Q: What surface does this minibinder cover on its target, a bacterial chaperone DnaJ C-terminal domain-containing protein?

A: It covers a patch of strands and loops where leucine, valine and proline side chains lie among charged residues. The contacts and outcomes described here all come from computed structures, evaluated at the interface, and are not measurements.

Q: The target sequence is MRMARHPDLRVEGSDLVADLEVAPWEAVLGASVSVRTLEGEVMLKIPSGSVGGKKLRLRGQGLPREDGGRGDLYAVLQVQVPAQVDSGERKLWEEISQKSRWQPRGRS

The 88-residue binder starts as SRKERLLRRMRREERRFLKEVKAMKPYGVNPEEKRRELKTAMKALEELENPENRFRLFMKILKAYRKQLRRAKRRAKRAARGGGGKKQ

Modelled complex:
């Protein structure tokens, strides 16, 4: 068994930037997720109504600095959708499609 | 392979750094604390898929830790000069 997706860490000064893959329901409803940092795992709260591209700050979870402090880690939300779903879940997605008034590509 | 060479370099640099930390004990550096910090960071870096990015980040972390060691040594030497040396 192989590990799947391991987002790379990008460096900005003392800060780190990583993509955080999240489910659509975690972004819409909010969630608490575990994020692996250089000091271990930290729980990150995703506010309800979060959108893709949103940066969530994990204070003090960046690179160590000379003064003994640390920079920050920024988790950039990447909303993911499942490529395949079973029949039960498919029905739920169909209901969302039928009932939602949200318009992702337009405001006309 | 390139991945294996980078891993061997990381382990070599880890060993070198840990020797440096032990030598800094007289300057108030806690060797076990630094060892734990580095070990935790290396464990997190194992999740990165790109071995070159993993190595780059590892070396940046070591660079920052080495600066902390140098700072600790400078502070200890200033304090050892007593009242003639100015703290900060």
């Amino acid at each position: 068994m192989r590990m799947a997706r391991h987002p790379d860490l990008r460096v900005e000064g003392s800060d780190l930037v990583a993509d955080l893959e999240v489910a659509p329901w975690e972004a819409v409803l909010g969630a608490s997720v575990s994020v692996r940092t250089l000091e271990g795992e930290v729980m990150l709260k995703i506010p309800s109504g979060s959108v893709g591209g949103k940066k969530l700050r994990l204070r003090g979870q960046g690179l160590p600095r000379e003064d003994g402090g640390r920079g920050d880690l920024y988790a950039v939300l990447q909303v993911q959708v499942p490529a395949q779903v079973d029949s039960g879940e498919r029905k739920l997605w169909e209901e969302i499609s039928q009932k939602s008034r949200w318009q992702p590509r337009g405001r006309s | 392979s390139r991945k294996e060479r980078l891993l061997r370099r990381m382990r070599r640099e880890e060993r070198r750094f840990l020797k440096e930390v032990k030598a800094m004990k007289p300057y108030g550096v806690n060797p076990e604390e630094k060892r734990r910090e580095l070990k935790t960071a290396m464990k997190a870096l194992e999740e990165l898929e790109n071995p070159e990015n993993r190595f780059r980040l590892f070396m940046k972390i070591l660079k920052a830790y080495r600066k902390q060691l140098r700072r600790a040594k400078r502070r200890a030497k200033r304090a050892a000069r007593g009242g003639g040396g100015k703290k900060q």

How do they meet?

A: The binder's second helix lies against target R36, L38 and E39, and the loop after it reaches target H6, D8 and L9. Its third helix runs from target L9 and V11 past L63 and P64 to E66. Each mutant is compared with the parent sequence, meaning the best design up to that point.

Q: What happens with L57W, I61M and Q68N, all in the binder's third helix?

A: This mutant is disfavored by the calculation. In the parent sequence, binder L57 rests on target L9 and V11, binder I61 on target L38 and L63, and binder Q68 hydrogen-bonds to the backbone of target R65. The mutant cannot be placed reliably, so its contacts are unknown. Tryptophan may be too bulky, or asparagine too short, but no change is isolated. None is kept.

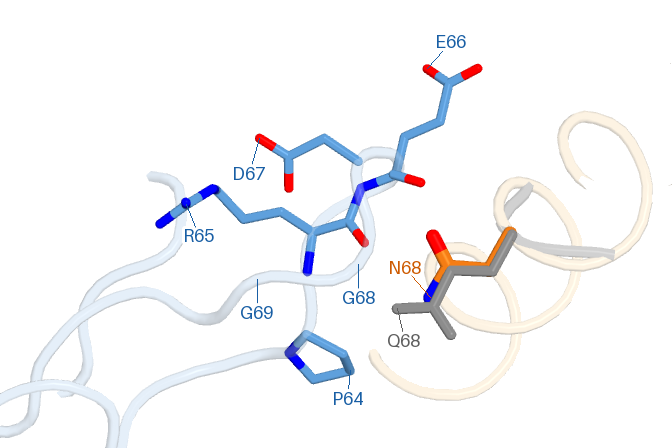
Q68N is laid onto the parent's pose beside target P64 to G69, with the old side chain gray, the new one orange and target residues blue. Only one of the repeated predictions is pictured each time, with dashes for its possible hydrogen bonds; the discussion ignores those that don't recur across predictions.

Q: And R36K, in the binder's second helix?

A: It is predicted to be neutral, and the parent sequence stays. Neither arginine nor lysine makes a lasting contact with the target here, and the swap preserves the positive charge.

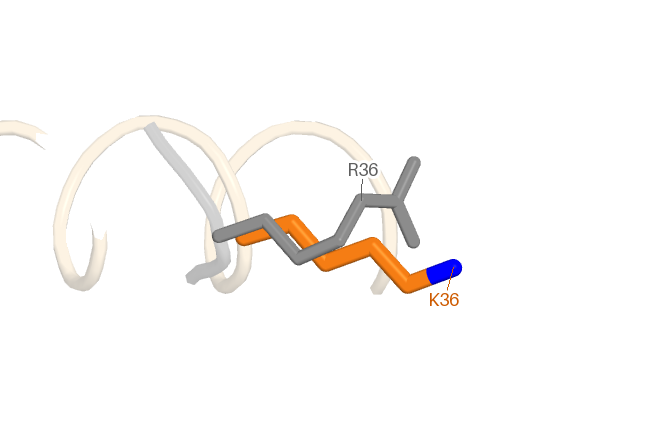
Binder change R36K is shown, with no target residue near enough to draw.

Q: What about L48M and E49K in the binder's loop, with R71P in its third helix?

A: The modelled interface fares about the same, so these are not kept. Binder L48 sits against target D8 and L9, whereas methionine only grazes them and P7. Binder position 49 touches target H6 with either charge. Binder R71 lies against target E66 and D67, while proline just brushes E66. Binder K67 and Q68 also lose contact with target E66, but binder R70 gains a salt bridge to it, which may offset the losses.

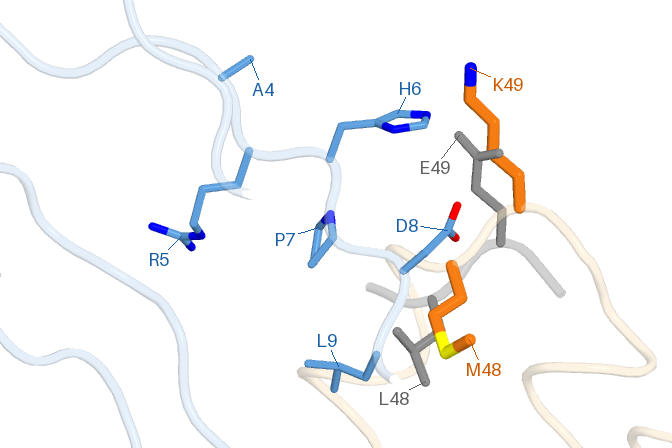
L48M and E49K are shown with target A4 to L9.

Q: How do K60L, A64E and Q68N fare in the third helix?

A: Together they are predicted to be deleterious, and are dropped. The original residues contact target V11, P64 and the R65 backbone, respectively, and the mutant has no dependable pose to compare. Putting a charged glutamate against the nonpolar ring of target P64 could be costly, though either other change could contribute.

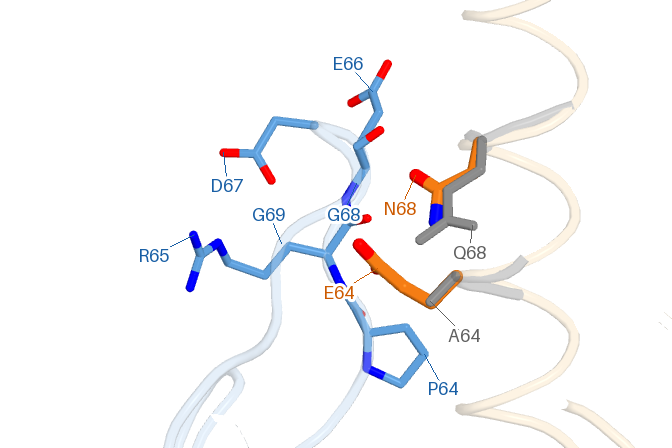
Q68N and A64E are laid onto the parent's pose near target P64 to G69.

Q: What does A64S do alone?

A: The calculation disfavors it, so alanine stays. Binder A64 lies against target P64, and with serine the binder's placement becomes uncertain. Serine adds only a hydroxyl, which suggests that a polar group is poorly suited to this spot on the proline ring. That would also fit the mutant carrying glutamate.

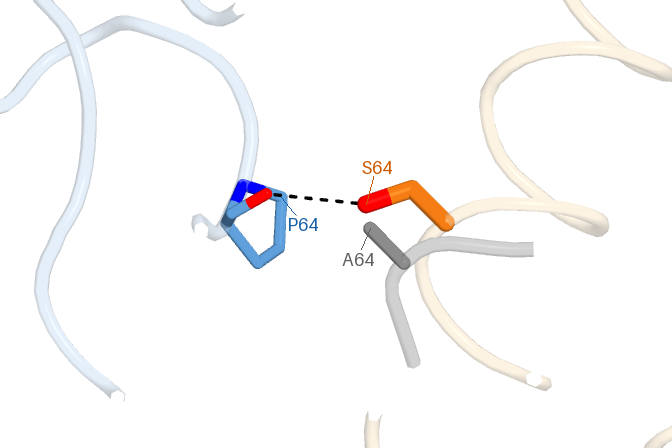
A64S is shown beside target P64.

Q: And K43E, in the second helix?

A: The modelled interface improves, and this mutant becomes the parent sequence. Binder K43 has no stable target contact, while glutamate lightly touches target R36. Replacing a positive charge with a negative one near that arginine plausibly helps, although no salt bridge appears. Binder N53 also gains packing and a hydrogen bond with target D8.

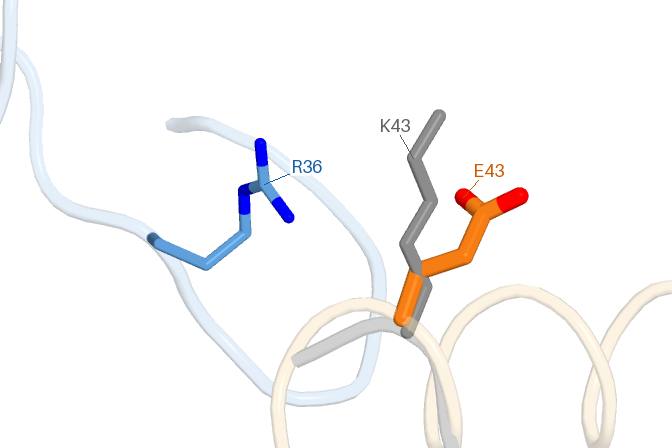
K43E is shown with target R36.

Q: What comes of E37R and A44V in the second helix, plus A64V in the third?

A: The combination is favored by the calculation, and all three enter the parent sequence. Binder E37 only skims target L38, whereas arginine forms a salt bridge with target E39, despite lying near the positive target R70. Binder position 44 moves from touching target R36 and L38 to touching H6 and L38. Binder V64 keeps target P64 and adds R65.

Some packing is lost: binder E47 with target R36, binder N53 with target D8, and binder I61 with target L38. The valines may fill space better than alanine while remaining nonpolar, but their effects cannot be separated from the new salt bridge.

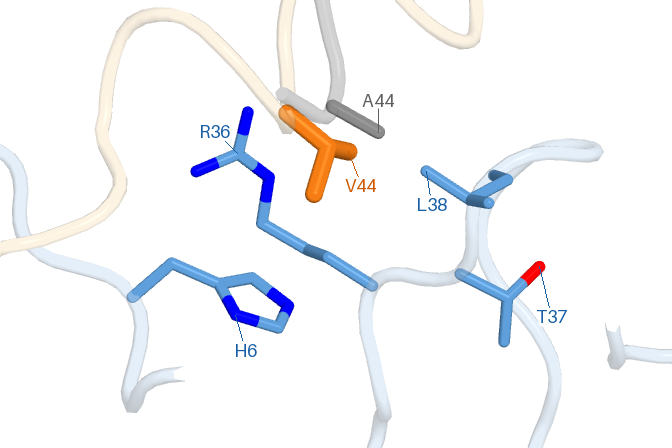
A44V is shown among target H6, R36, T37 and L38.

Q: How about L45I, also in the second helix?

A: It is predicted to be beneficial and is carried forward. Both side chains lie against target L38, so the visible differences are elsewhere. Binder E49 gains a backbone hydrogen bond to target D8, and binder L57 trades target V11 for L63. Isoleucine branches closer to the backbone, which may subtly alter how the helices settle on the target.

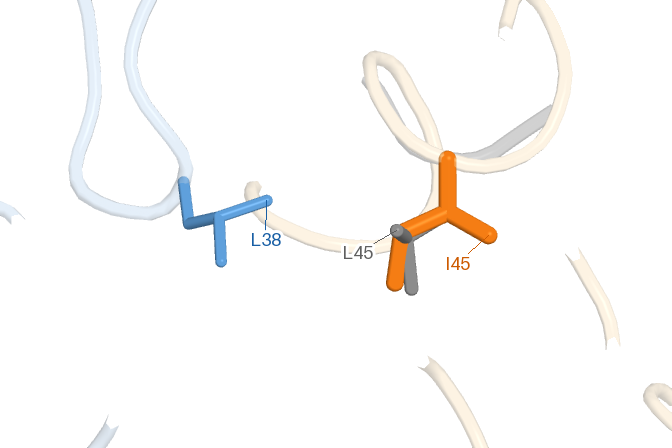
L45I is shown next to target L38.

Q: What about R16A and K22E in the first helix, with K77R in the third?

A: The modelled interface deteriorates, and the parent sequence stands. None of these positions holds a contact with the target before or after. Binder K60 loses its packing against target L63, but the contacts do not explain how the changes cause this.

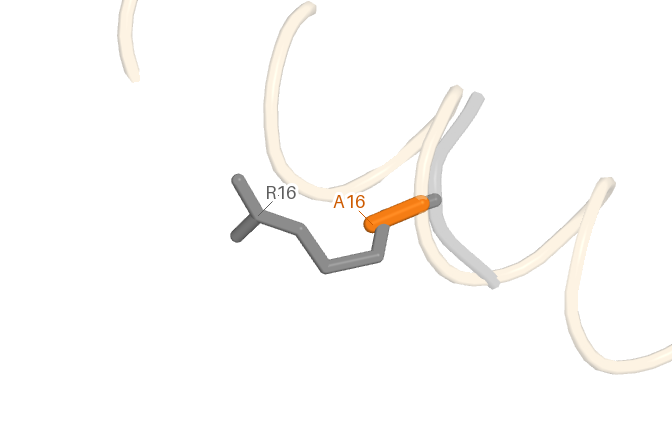
R16A, one of this mutant's changes, is shown with no target residue in drawing range.

Q: And R16A by itself?

A: It is predicted to be neutral and is not kept. The position still makes no steady target contact, though binder V64 picks up target E66. The preceding result therefore seems to involve K22E, K77R or the combination.

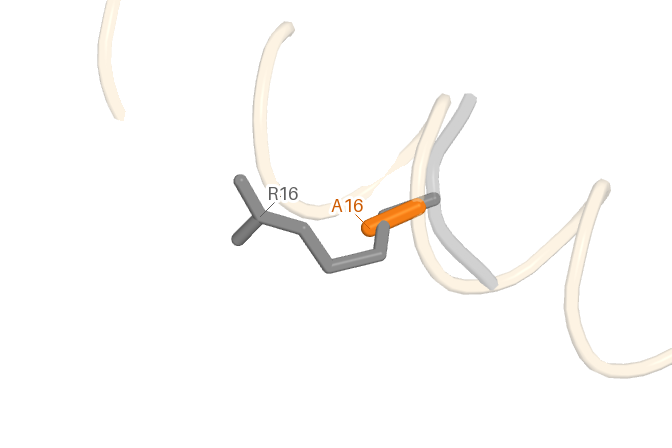
R16A is shown, with no target residue close enough to include.

Q: What does M24N do in the first helix?

A: The calculation has no clear preference, so methionine remains. Neither residue engages the target. A salt bridge appears between binder R71 and target E66, without an evident overall gain.

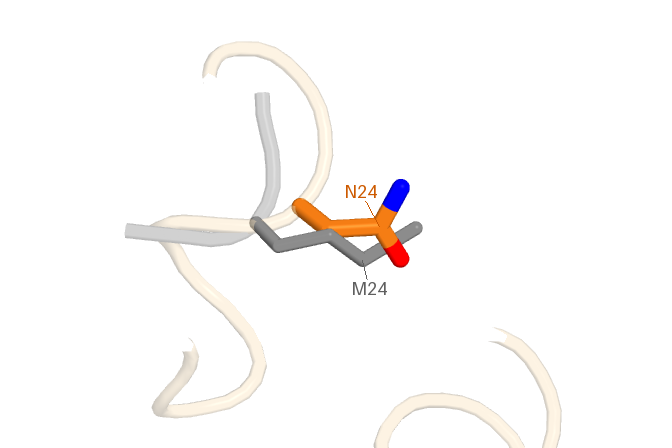
M24N is shown, with no target residue near enough to appear.

Q: How does I61L fare in the third helix?

A: It is disfavored, and isoleucine stays. Binder I61 touches both target L63 and P64, while leucine retains only P64. Binder E49 gains a salt bridge with target R5, and binder R71 a hydrogen bond to the backbone of target D67, but these apparently do not compensate. As the two side chains are isomers, shape seems to matter here beyond hydrophobicity.

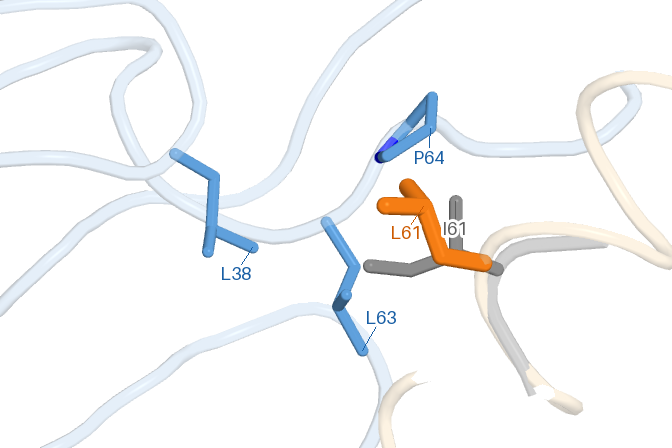
I61L is shown with target L38, L63 and P64.

Q: And V44R, in the second helix?

A: It is predicted to be deleterious and is set aside. Binder V44 nestles against target H6 and L38. Arginine lies along target R36, T37 and L38 and hydrogen-bonds to the R36 backbone, but gives up H6. Binder L48 also loses target H6, binder L57 loses target L63, and binder N53 switches its hydrogen bond from the target L9 backbone to D8. The long, charged side chain may make its own contacts at the expense of the surrounding fit.

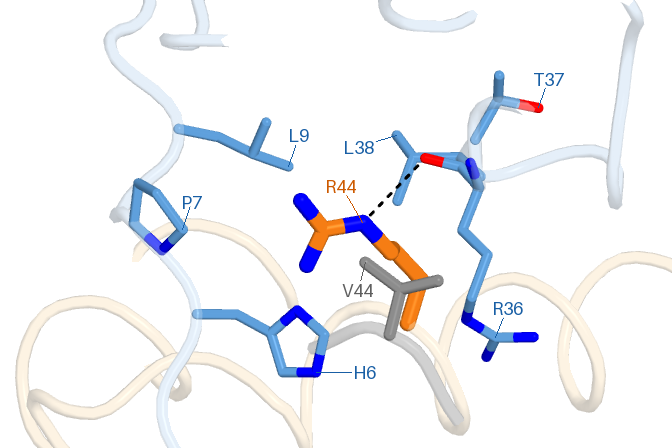
V44R is shown with target H6, P7, L9 and R36 to L38.

Q: What happens with A41R, a turn earlier in that helix?

A: The modelled interface deteriorates sharply, so alanine is retained. Binder A41 presses against target L38, and their backbones share a hydrogen bond. With arginine, no trustworthy bound arrangement emerges. Such a close approach of the backbones probably leaves little room for a large side chain.

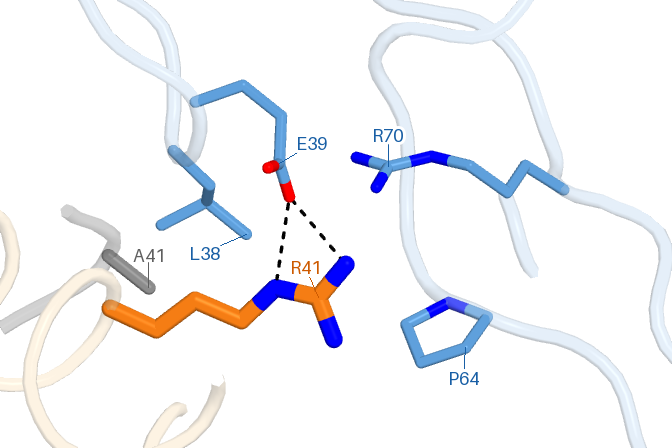
A41R is shown with target L38, E39, P64 and R70.

Q: What about R2E in the first helix, with F58L and K77R in the third?

A: This mutant is favored by the calculation and becomes the parent sequence. None of the three positions has a persistent target contact in either form. Binder E49 gains a backbone-to-backbone hydrogen bond with target H6. Meanwhile binder E47 loses its salt bridge to target R36, binder N53 its hydrogen bond to target L9, and binder L57 its contact with target L63. These contacts do not readily explain the gain. Altered charge or helix packing might, but no single change can be credited.

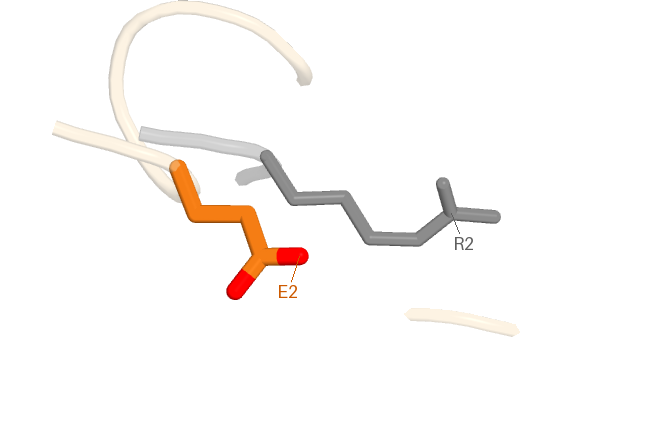
R2E is shown, with no target residue within drawing distance.

Q: How do R37L and V44W in the second helix fare with K60Q in the third?

A: They are predicted to be strongly deleterious and are dropped. In the parent sequence, binder R37 pairs with target E39, binder V44 fits against target H6, R36 and L38, and binder K60 lies on target V11 and L63. The mutant has no reliable placement. Leucine cannot form the salt bridge, and tryptophan may crowd position 44, consistent with the arginine result, but the causes cannot be separated.

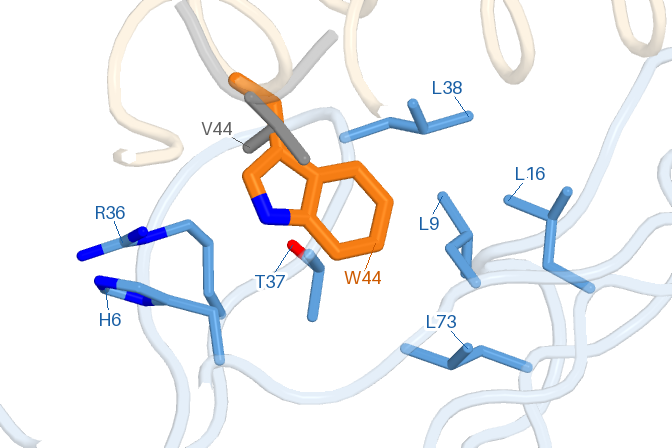
V44W is shown with target residues including H6, L9, R36 and L38.

Q: Which design comes out best overall?

A: It is the one carrying R2E, E37R, K43E, A44V, L45I, F58L, A64V and K77R. The calculation favors it greatly over the start, and its interface is predicted with confidence.

Its sequence is SEKERLLRRMRREERRFLKEVKAMKPYGVNPEEKRRRLKTAMEVIEELENPENRFRLLMKILKVYRKQLRRAKRRARRAARGGGGKKQ

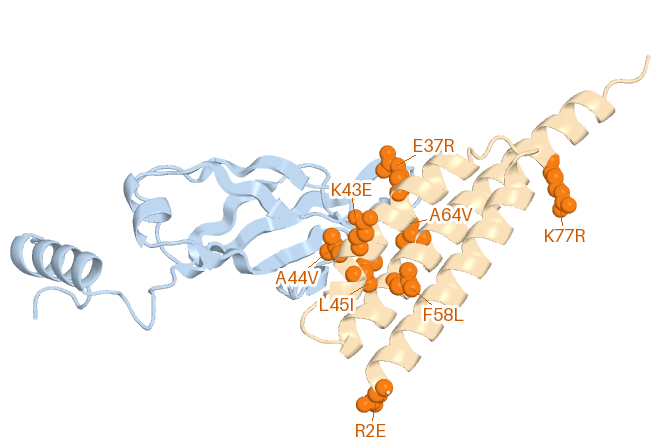
The whole final complex is shown with the target pale blue, the binder pale orange and side chains that differ from the start as orange spheres.

Q: So what does this target want from a binder?

A: The predictions favor closely fitted nonpolar side chains around target L38, L63 and P64. On the binder, that means a small alanine at 41, isoleucine over leucine at 45 and 61, and compact residues such as valine at 44 and 64, though the valines are supported only as part of a combination. Binder L48 and L57 cover target L9, while the backbone around binder positions 47 to 50 hydrogen-bonds to target H6 and D8.

At the edges, the favored design pairs binder R37 with target E39, binder K67 with target E66, and binder Q68 with the backbone of target R65. Glutamate is preferred to lysine at binder position 43. The predictions argue against large side chains at binder positions 41 and 44 and polar ones at 64, and against accepting a new polar contact at the cost of the central packing.